# Reshaping a helical minibinder for Stage II sporulation protein AA

The starting design is an 85-residue minibinder that lays two helices across a largely helical face of its target, Stage II sporulation protein AA (anti-sigma F factor antagonist) from Lishizhenia.

Starting design: ERRSERRERRRERRRERIEYEKRLLELLQQKLEVALKKIEELGEEEEKEIEKAQEEQKKLIKQLMEVVRELRRERQEERRERRRN

Target: MNIIHKIETASKGVLILFLQGRMLSNENFEELLGAIDKGMDEGNNNFIIDLQELTHLNSSGLNTLLKCFTKLRSAGGELVLTQVNSHIENIFEISKLKSIFNICASTREALNFLNAQEA

This is the structural model for those sequences.
Amino acid sequence: MNIIHKIETASKGVLILFLQGRMLSNENFEELLGAIDKGMDEGNNNFIIDLQELTHLNSSGLNTLLKCFTKLRSAGGELVLTQVNSHIENIFEISKLKSIFNICASTREALNFLNAQEA
Amino acid sequence: ERRSERRERRRERRRERIEYEKRLLELLQQKLEVALKKIEELGEEEEKEIEKAQEEQKKLIKQLMEVVRELRRERQEERRERRRN
Repeated sequence: MNIIHKIETASKGVLILFLQGRMLSNENFEELLGAIDKGMDEGNNNFIIDLQELTHLNSSGLNTLLKCFTKLRSAGGELVLTQVNSHIENIFEISKLKSIFNICASTREALNFLNAQEA
Repeated sequence: ERRSERRERRRERRRERIEYEKRLLELLQQKLEVALKKIEELGEEEEKEIEKAQEEQKKLIKQLMEVVRELRRERQEERRERRRN
């Protein structure tokens, strides 16, 4: 089952990836990392990952989100997470990653955040 | 020494630093994955063991973010050099 069910251009140079279901397997992790790599190859440096439909996340999946974050930041871009439910937020808190991720309530807020980083 | 030779030496040193920092980032990512699995496995264990694992995780995260910051800074310098040429 694919973990990404939709990809949209949110604005020039910004892609939004909509995740769904259970991010638990190596196939899921490679799918996400591959989509980030492909989007970067196409000229996008900023990504929004929407987690509204994500129901399960294990430690390897969480590490994959961190890999996406570090890859984008080291390349000069940013990653923003949106629509984080309380279950996923608790996973971030227990792992001590909540303060590291850029978390916004909506796509609009994420775009405002990303525009402010360009200065 | 000539200006073009100094520029080439700076570019080579930057490339070497970037390669070193990328390998360090990969190593830290591997260590973090192990630490995350330990926290997940201890999720139903004693509070004291979880706290110890979380402190180790926080130290690794700090190191990781320092490397990410350096890689980001060096990437920006590469872009500036390309635009100047």

The binder's first helix presents Q29, E33, L36 and E40, mainly to the target helix that includes S59 and T70. Its second helix runs from target I94 and K96, past a nonpolar patch around L97, I100 and F69, to the loop beyond R73.

All structures and effects described here come from computation, and none has been checked by experiment. Each design is compared with its parent, the best design up to that point.

## 1. What does I61A do?

Binder I61, on the second helix, rests against target K96, L97 and I100. With alanine there, predicted affinity is lower. No reliable binding pose emerges, perhaps because a methyl group cannot cover this largely nonpolar patch. The parent stays.

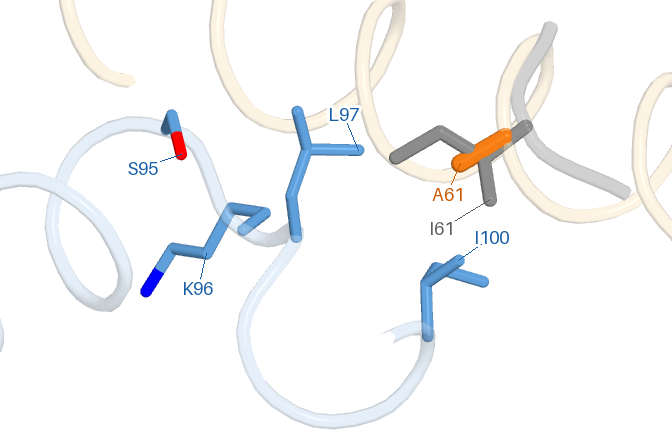
I61A, with the old side chain gray, the new one orange, and target S95, K96, L97 and I100 blue. Dashes in these pictures mark polar contacts in a single prediction; a bond that most other predictions lack is treated as absent in the text.

## 2. How do I39A and R79K fare together?

Binder I39 grazes target I94, while R79 hydrogen-bonds to the backbone of target A75. The pair is predicted to weaken binding and is dropped. The new contacts are uncertain; either lost nonpolar bulk or the loss of arginine's hydrogen-bonding group could be responsible.

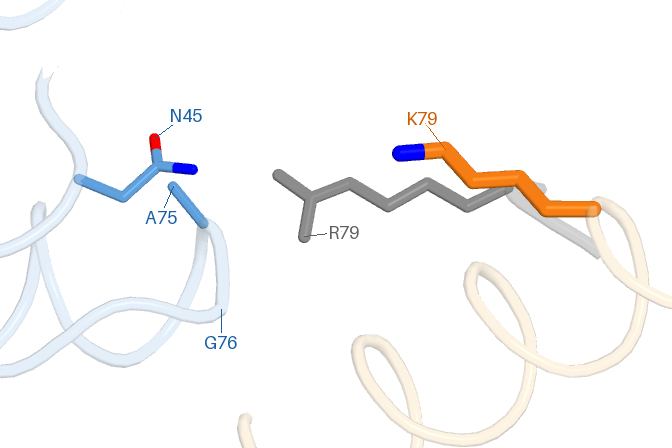
R79K, overlaid on the parent's pose, near target N45, A75 and G76.

## 3. What happens with I61Y and R72E?

Binder I61 meets target K96, L97 and I100. Binder R72, though close to the like charge of target R73, hydrogen-bonds to the backbone of R73, G76 and G77 and forms a salt bridge with target E78. These replacements are predicted to destabilize the complex, and neither is kept. The pose is unresolved. Tyrosine may crowd its site, while glutamate cannot donate those hydrogen bonds and may repel target E78.

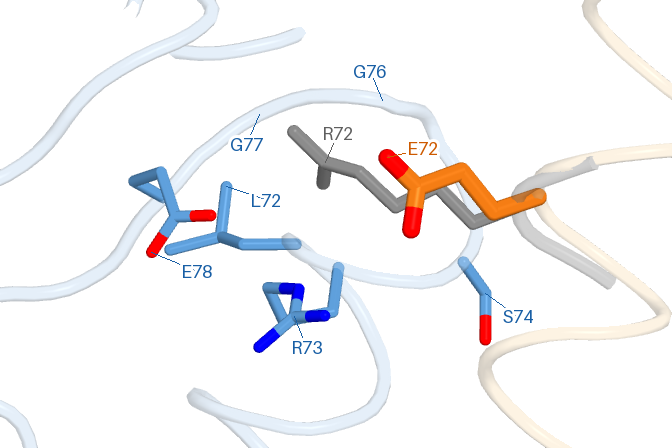
R72E beside target R73, G76, G77 and E78.

## 4. What is the effect of Q29E?

Binder Q29, on the first helix, touches target K67 and hydrogen-bonds to T70. Predicted affinity is far lower with glutamate, so the parent stands. The design cannot be placed reliably. Despite the nearby lysine, a charge here may lose more by shedding water than it regains at the interface.

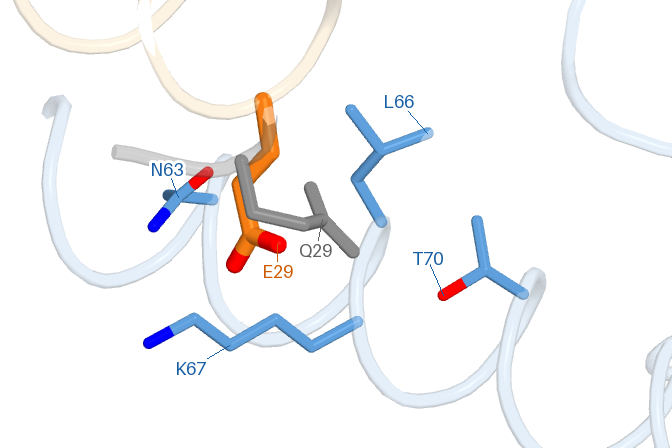
Q29E among target N63, L66, K67 and T70.

## 5. What follows from L36T and K37L?

Binder L36 nestles against target L62, N63 and S95, whereas K37 only brushes target S59 and S60. The pair is predicted to diminish binding sharply and is discarded. No clear pose remains. Small, polar threonine plausibly underfills the leucine's site, although K37L may contribute.

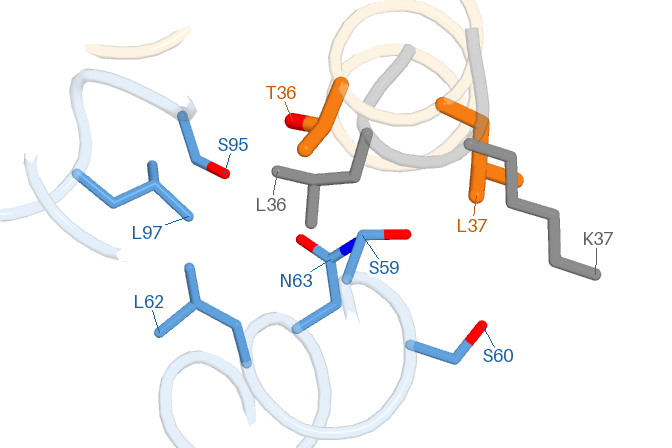
L36T and K37L with target S59, S60, L62, N63 and S95.

## 6. How do L71H and R75M affect the complex?

Late in the second helix, binder L71 lies against target S74, and binder R75 against target A75. The complex is predicted to be greatly destabilized, and the parent remains. With no dependable pose, these modest original contacts do not explain so large a loss.

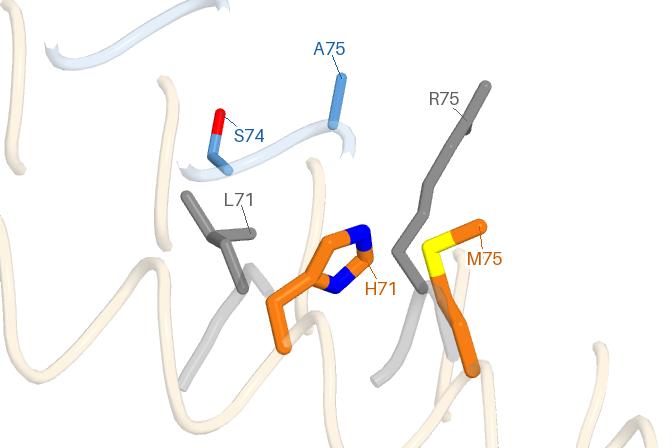
L71H and R75M, superimposed on the parent's pose, beside target S74 and A75.

## 7. What do E33H and R69E change?

Binder E33 hydrogen-bonds to target S60 and touches N63; binder R69 has no steady partner on the target. Together the replacements are predicted to strengthen binding, and this design becomes the parent. H33 keeps both contacts and also lies against target S60, while E69 leans on target R73 and forms a salt bridge with it. The ring's fit, the complementary charge or both may account for the gain.

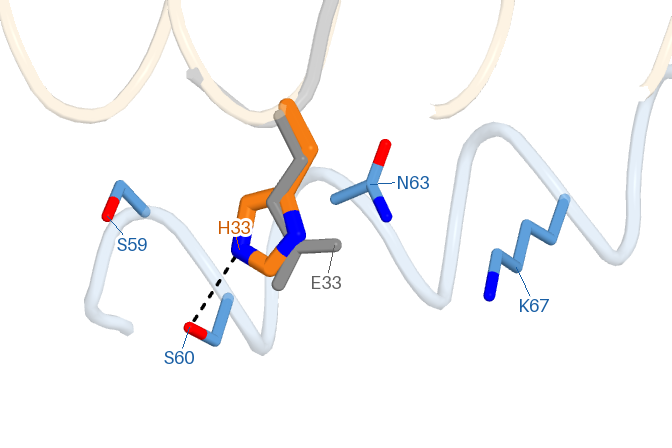
E33H near target S59, S60, N63 and K67.

## 8. Where do H33Q and V68I lead?

Binder H33 engages target S60 and N63, and binder V68 sits against target T70, R73 and S74. Predicted affinity is lower, so both replacements are set aside. The binding arrangement is uncertain. Isoleucine's extra carbon may crowd the target helix, but its effect cannot be separated from that of H33Q.

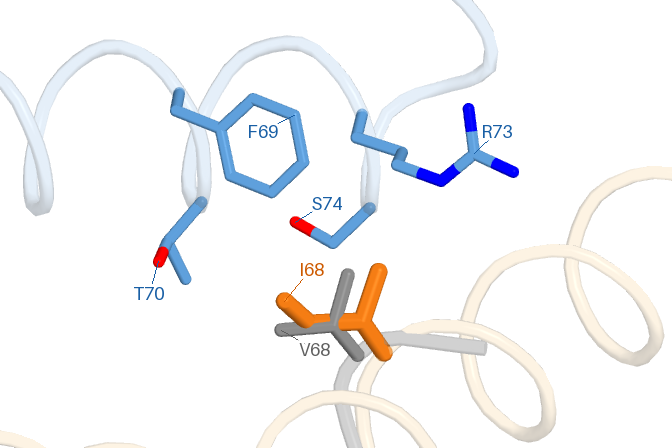
V68I facing target F69, T70, R73 and S74.

## 9. What if H33Q accompanies L36F?

Binder H33 contacts target S60 and N63, while L36 contacts target L62 and N63. Predicted affinity is about the same, and the parent is retained. Q33 hydrogen-bonds to target S60 and N63. F36 additionally reaches target S59, L66, S95 and L97, and binder Q57 now touches S95. The broader contact brings no net gain, possibly because the replacements offset each other.

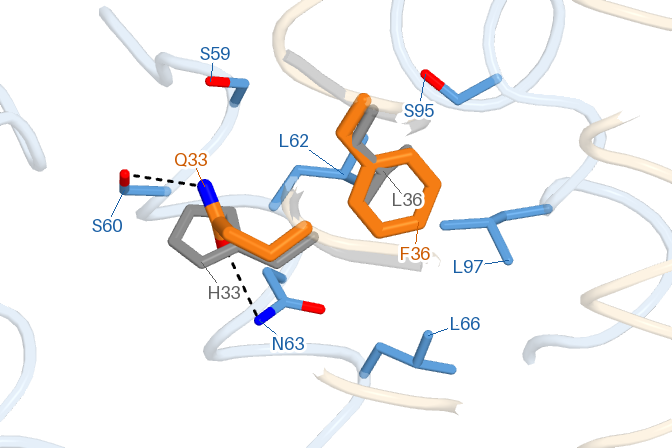
L36F and H33Q amid target S59, S60, L62, N63, L66, S95 and L97.

## 10. How does M65Y compare?

Binder M65 lies on the nonpolar side chains of target F69 and I100. Tyrosine leaves predicted binding essentially unchanged and is not adopted. It meets the same residues, while binder E69 stops leaning on target R73. This patch seems to accept either a flexible nonpolar chain or an aromatic ring.

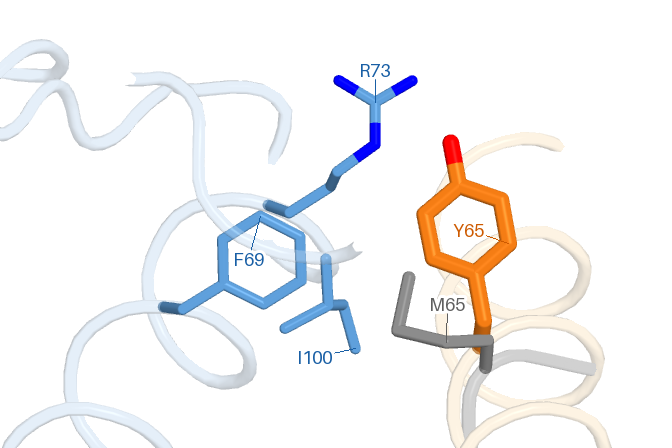
M65Y next to target F69, R73 and I100.

## 11. What comes of E40L?

Binder E40 touches target N58 and S59, hydrogen-bonding to the serine's side chain and backbone. Leucine is predicted to boost binding and is carried forward. L40 contacts target S59, I91 and I94, and binder I39 gains contact with target S95, though binder E69 fits less closely against target R73. Covering the target's isoleucines probably outweighs the lost hydrogen bonds.

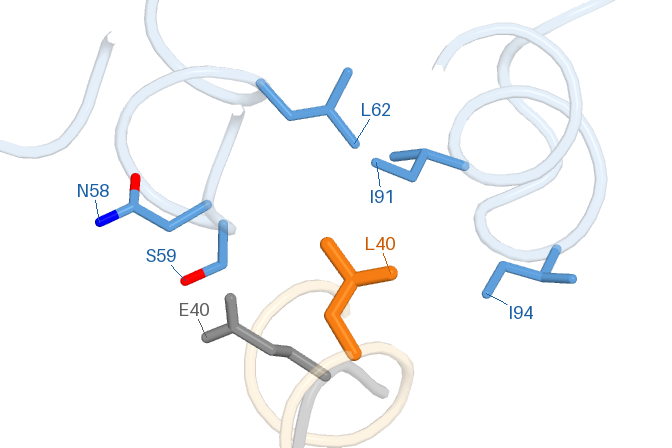
E40L with target N58, S59, L62, I91 and I94.

## 12. What does the charge reversal K37E do?

Binder K37 makes only glancing contact with target S59. Glutamate is predicted to weaken binding, so lysine stays. E37 settles against that serine, but binder L40 loses contact with target I91, which may be the more valuable interaction.

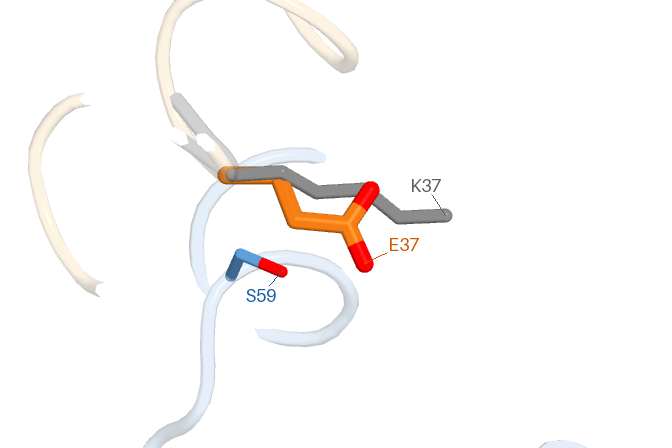
K37E alongside target S59.

## 13. How does L36Y fare?

Binder L36 sits among target L62, N63 and S95. Predicted affinity is lower with tyrosine, and the parent stands. Y36 also reaches target S59 and L97 and hydrogen-bonds to N63, but its neighbours shift. Binder H33 moves its hydrogen bond from target S60 to S59, I39 loses target S95, L40 loses target I91, and binder K58 approaches the like charge of target K96. Accommodating the hydroxyl-bearing ring appears to cost more than it returns.

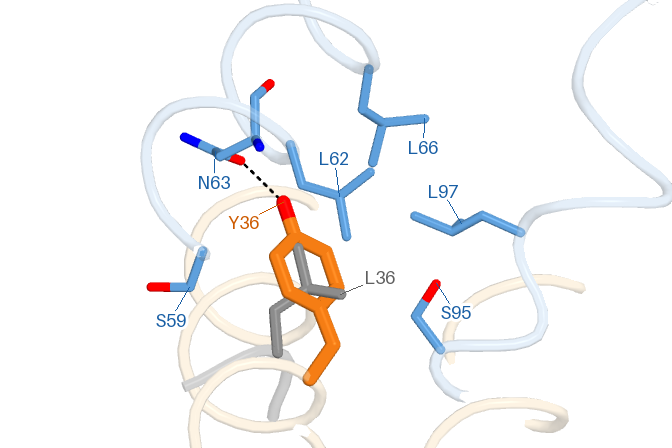
L36Y among target S59, L62, N63, L66, S95 and L97.

## 14. What results from K37R and L64K?

Binder K37 skims target S59, and binder L64 rests on target L66 and T70. The pair is predicted to weaken binding severely and is rejected. No trustworthy pose is found. Burying lysine's charge against target L66 is a likely cause, though this design does not isolate it.

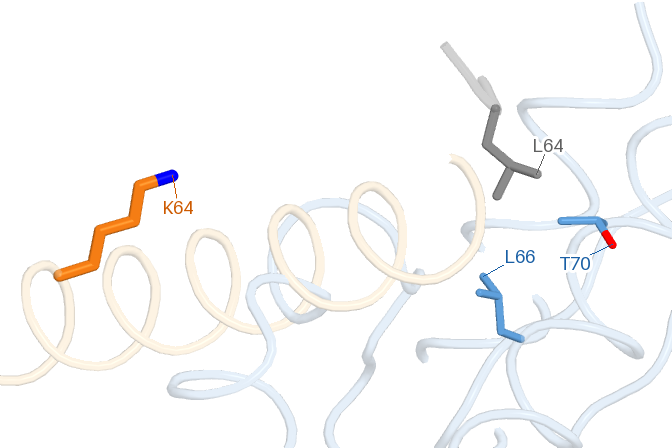
L64K, placed on the parent's pose, by target L66 and T70.

## 15. What difference does Q29L make?

In this parent, binder Q29 hydrogen-bonds to target T70. Leucine is predicted to stabilize the complex and joins the parent. L29 gives up that bond and lies against target L66 and K67. Together with Q29E, this suggests a site that prefers nonpolar surface to negative charge; even lysine offers a hydrocarbon stem to rest against.

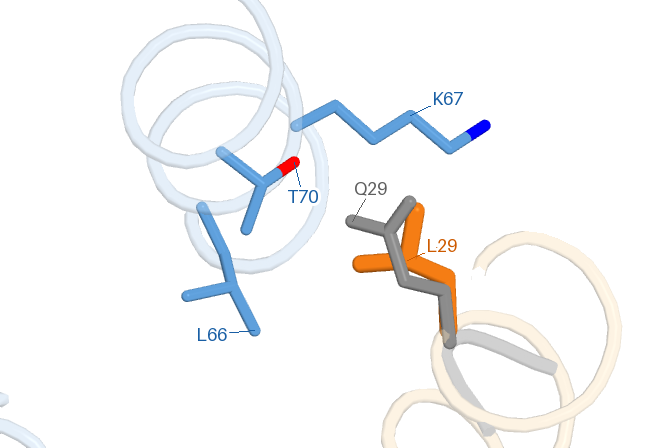
Q29L beside target L66, K67 and T70.

## 16. How do I39L and E51K play out?

Binder I39 touches target I94 and S95, while binder E51 makes no lasting contact. The replacements are predicted to diminish binding and are not kept. L39 meets the same partners and K51 still has none, but binder L40 loses target I94, and binder E41 loses a hydrogen bond to target S59. Altered branching at position 39 may disturb its neighbours, though the charge reversal could also matter.

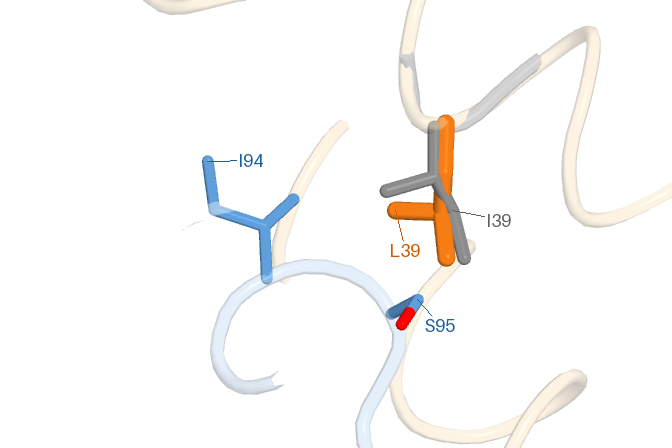
I39L near target I94 and S95.

## 17. What if L36F accompanies Q57A?

Binder L36 contacts target L62, N63 and S95, and binder Q57 hydrogen-bonds to the backbone of that serine. Predicted affinity is far higher, making this the new parent. F36 spreads across target S59, L62, N63, L66, S95 and L97, while A57 only grazes S95. The ring probably fills the site without tyrosine's hydroxyl to accommodate, and alanine may give it room. L36F brought no gain with H33Q in an earlier parent, and neither replacement is tested alone, so the credit belongs to the pair.

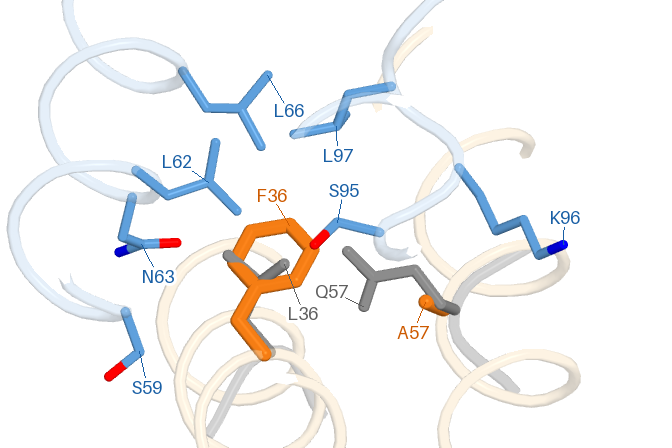
L36F and Q57A with target S59, L62, N63, L66, S95, K96 and L97.

## 18. What happens with A57D?

Binder A57 lightly touches target S95. Aspartate is predicted to destabilize the complex greatly, so alanine remains. The binder has no well-defined placement, perhaps because a carboxylate is forced into tight quarters with little access to water.

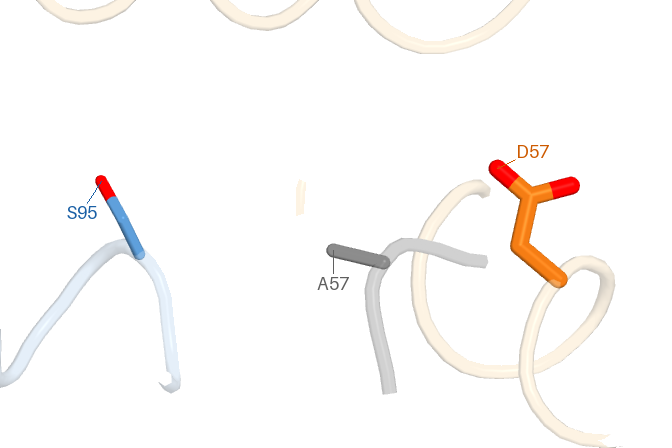
A57D, overlaid on the parent's pose, next to target S95.

## The resulting binder

Design 17 is the best overall, carrying Q29L, E33H, L36F, E40L, Q57A and R69E. Its predicted affinity is far higher than that of the starting design, and its interface is modelled with confidence.

Final design: ERRSERRERRRERRRERIEYEKRLLELLLQKLHVAFKKILELGEEEEKEIEKAQEEAKKLIKQLMEVVEELRRERQEERRERRRN

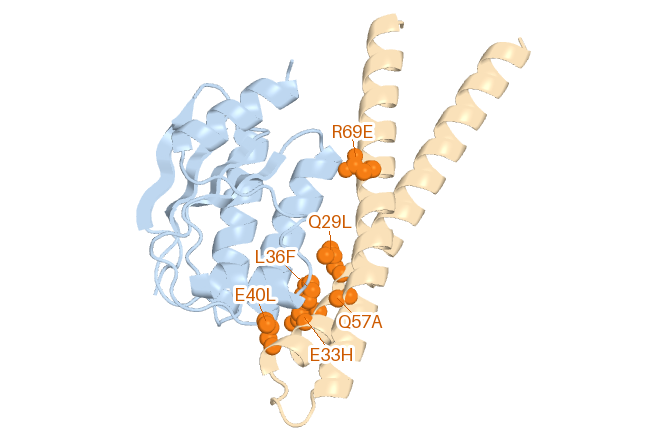
The whole final complex, with the target pale blue, the binder pale orange, and side chains that differ from the start as orange spheres.

## What this target wants from a binder

On the first helix, the predictions favor nonpolar coverage: leucine at 29 against target L66 and K67, and leucine at 40 against target I91 and I94. Both improve predicted binding despite giving up side-chain hydrogen bonds. Between them, phenylalanine at 36 is favored in combination with a small alanine at 57 on the second helix. Binder H33 supplies a hydrogen bond to target S60, and I39 covers target I94 and S95.

On the second helix, the favored design keeps a nonpolar row of I61, L64, M65 and V68, with tyrosine tolerated at 65. Polar contacts follow: binder E69, introduced together with H33, pairs with target R73, while binder R72 and R75 hydrogen-bond to the target's backbone.

The predictions argue against negative charge at binder positions 29, 37 and 57, alanine at 61, and tyrosine at 36. Threonine at 36, lysine at 64, glutamate at 72 and the changes tried at 39, 68, 71 and 75 are also suspect, though seen only in paired replacements. Added contacts alone do not ensure higher predicted affinity, especially when neighbouring side chains lose theirs.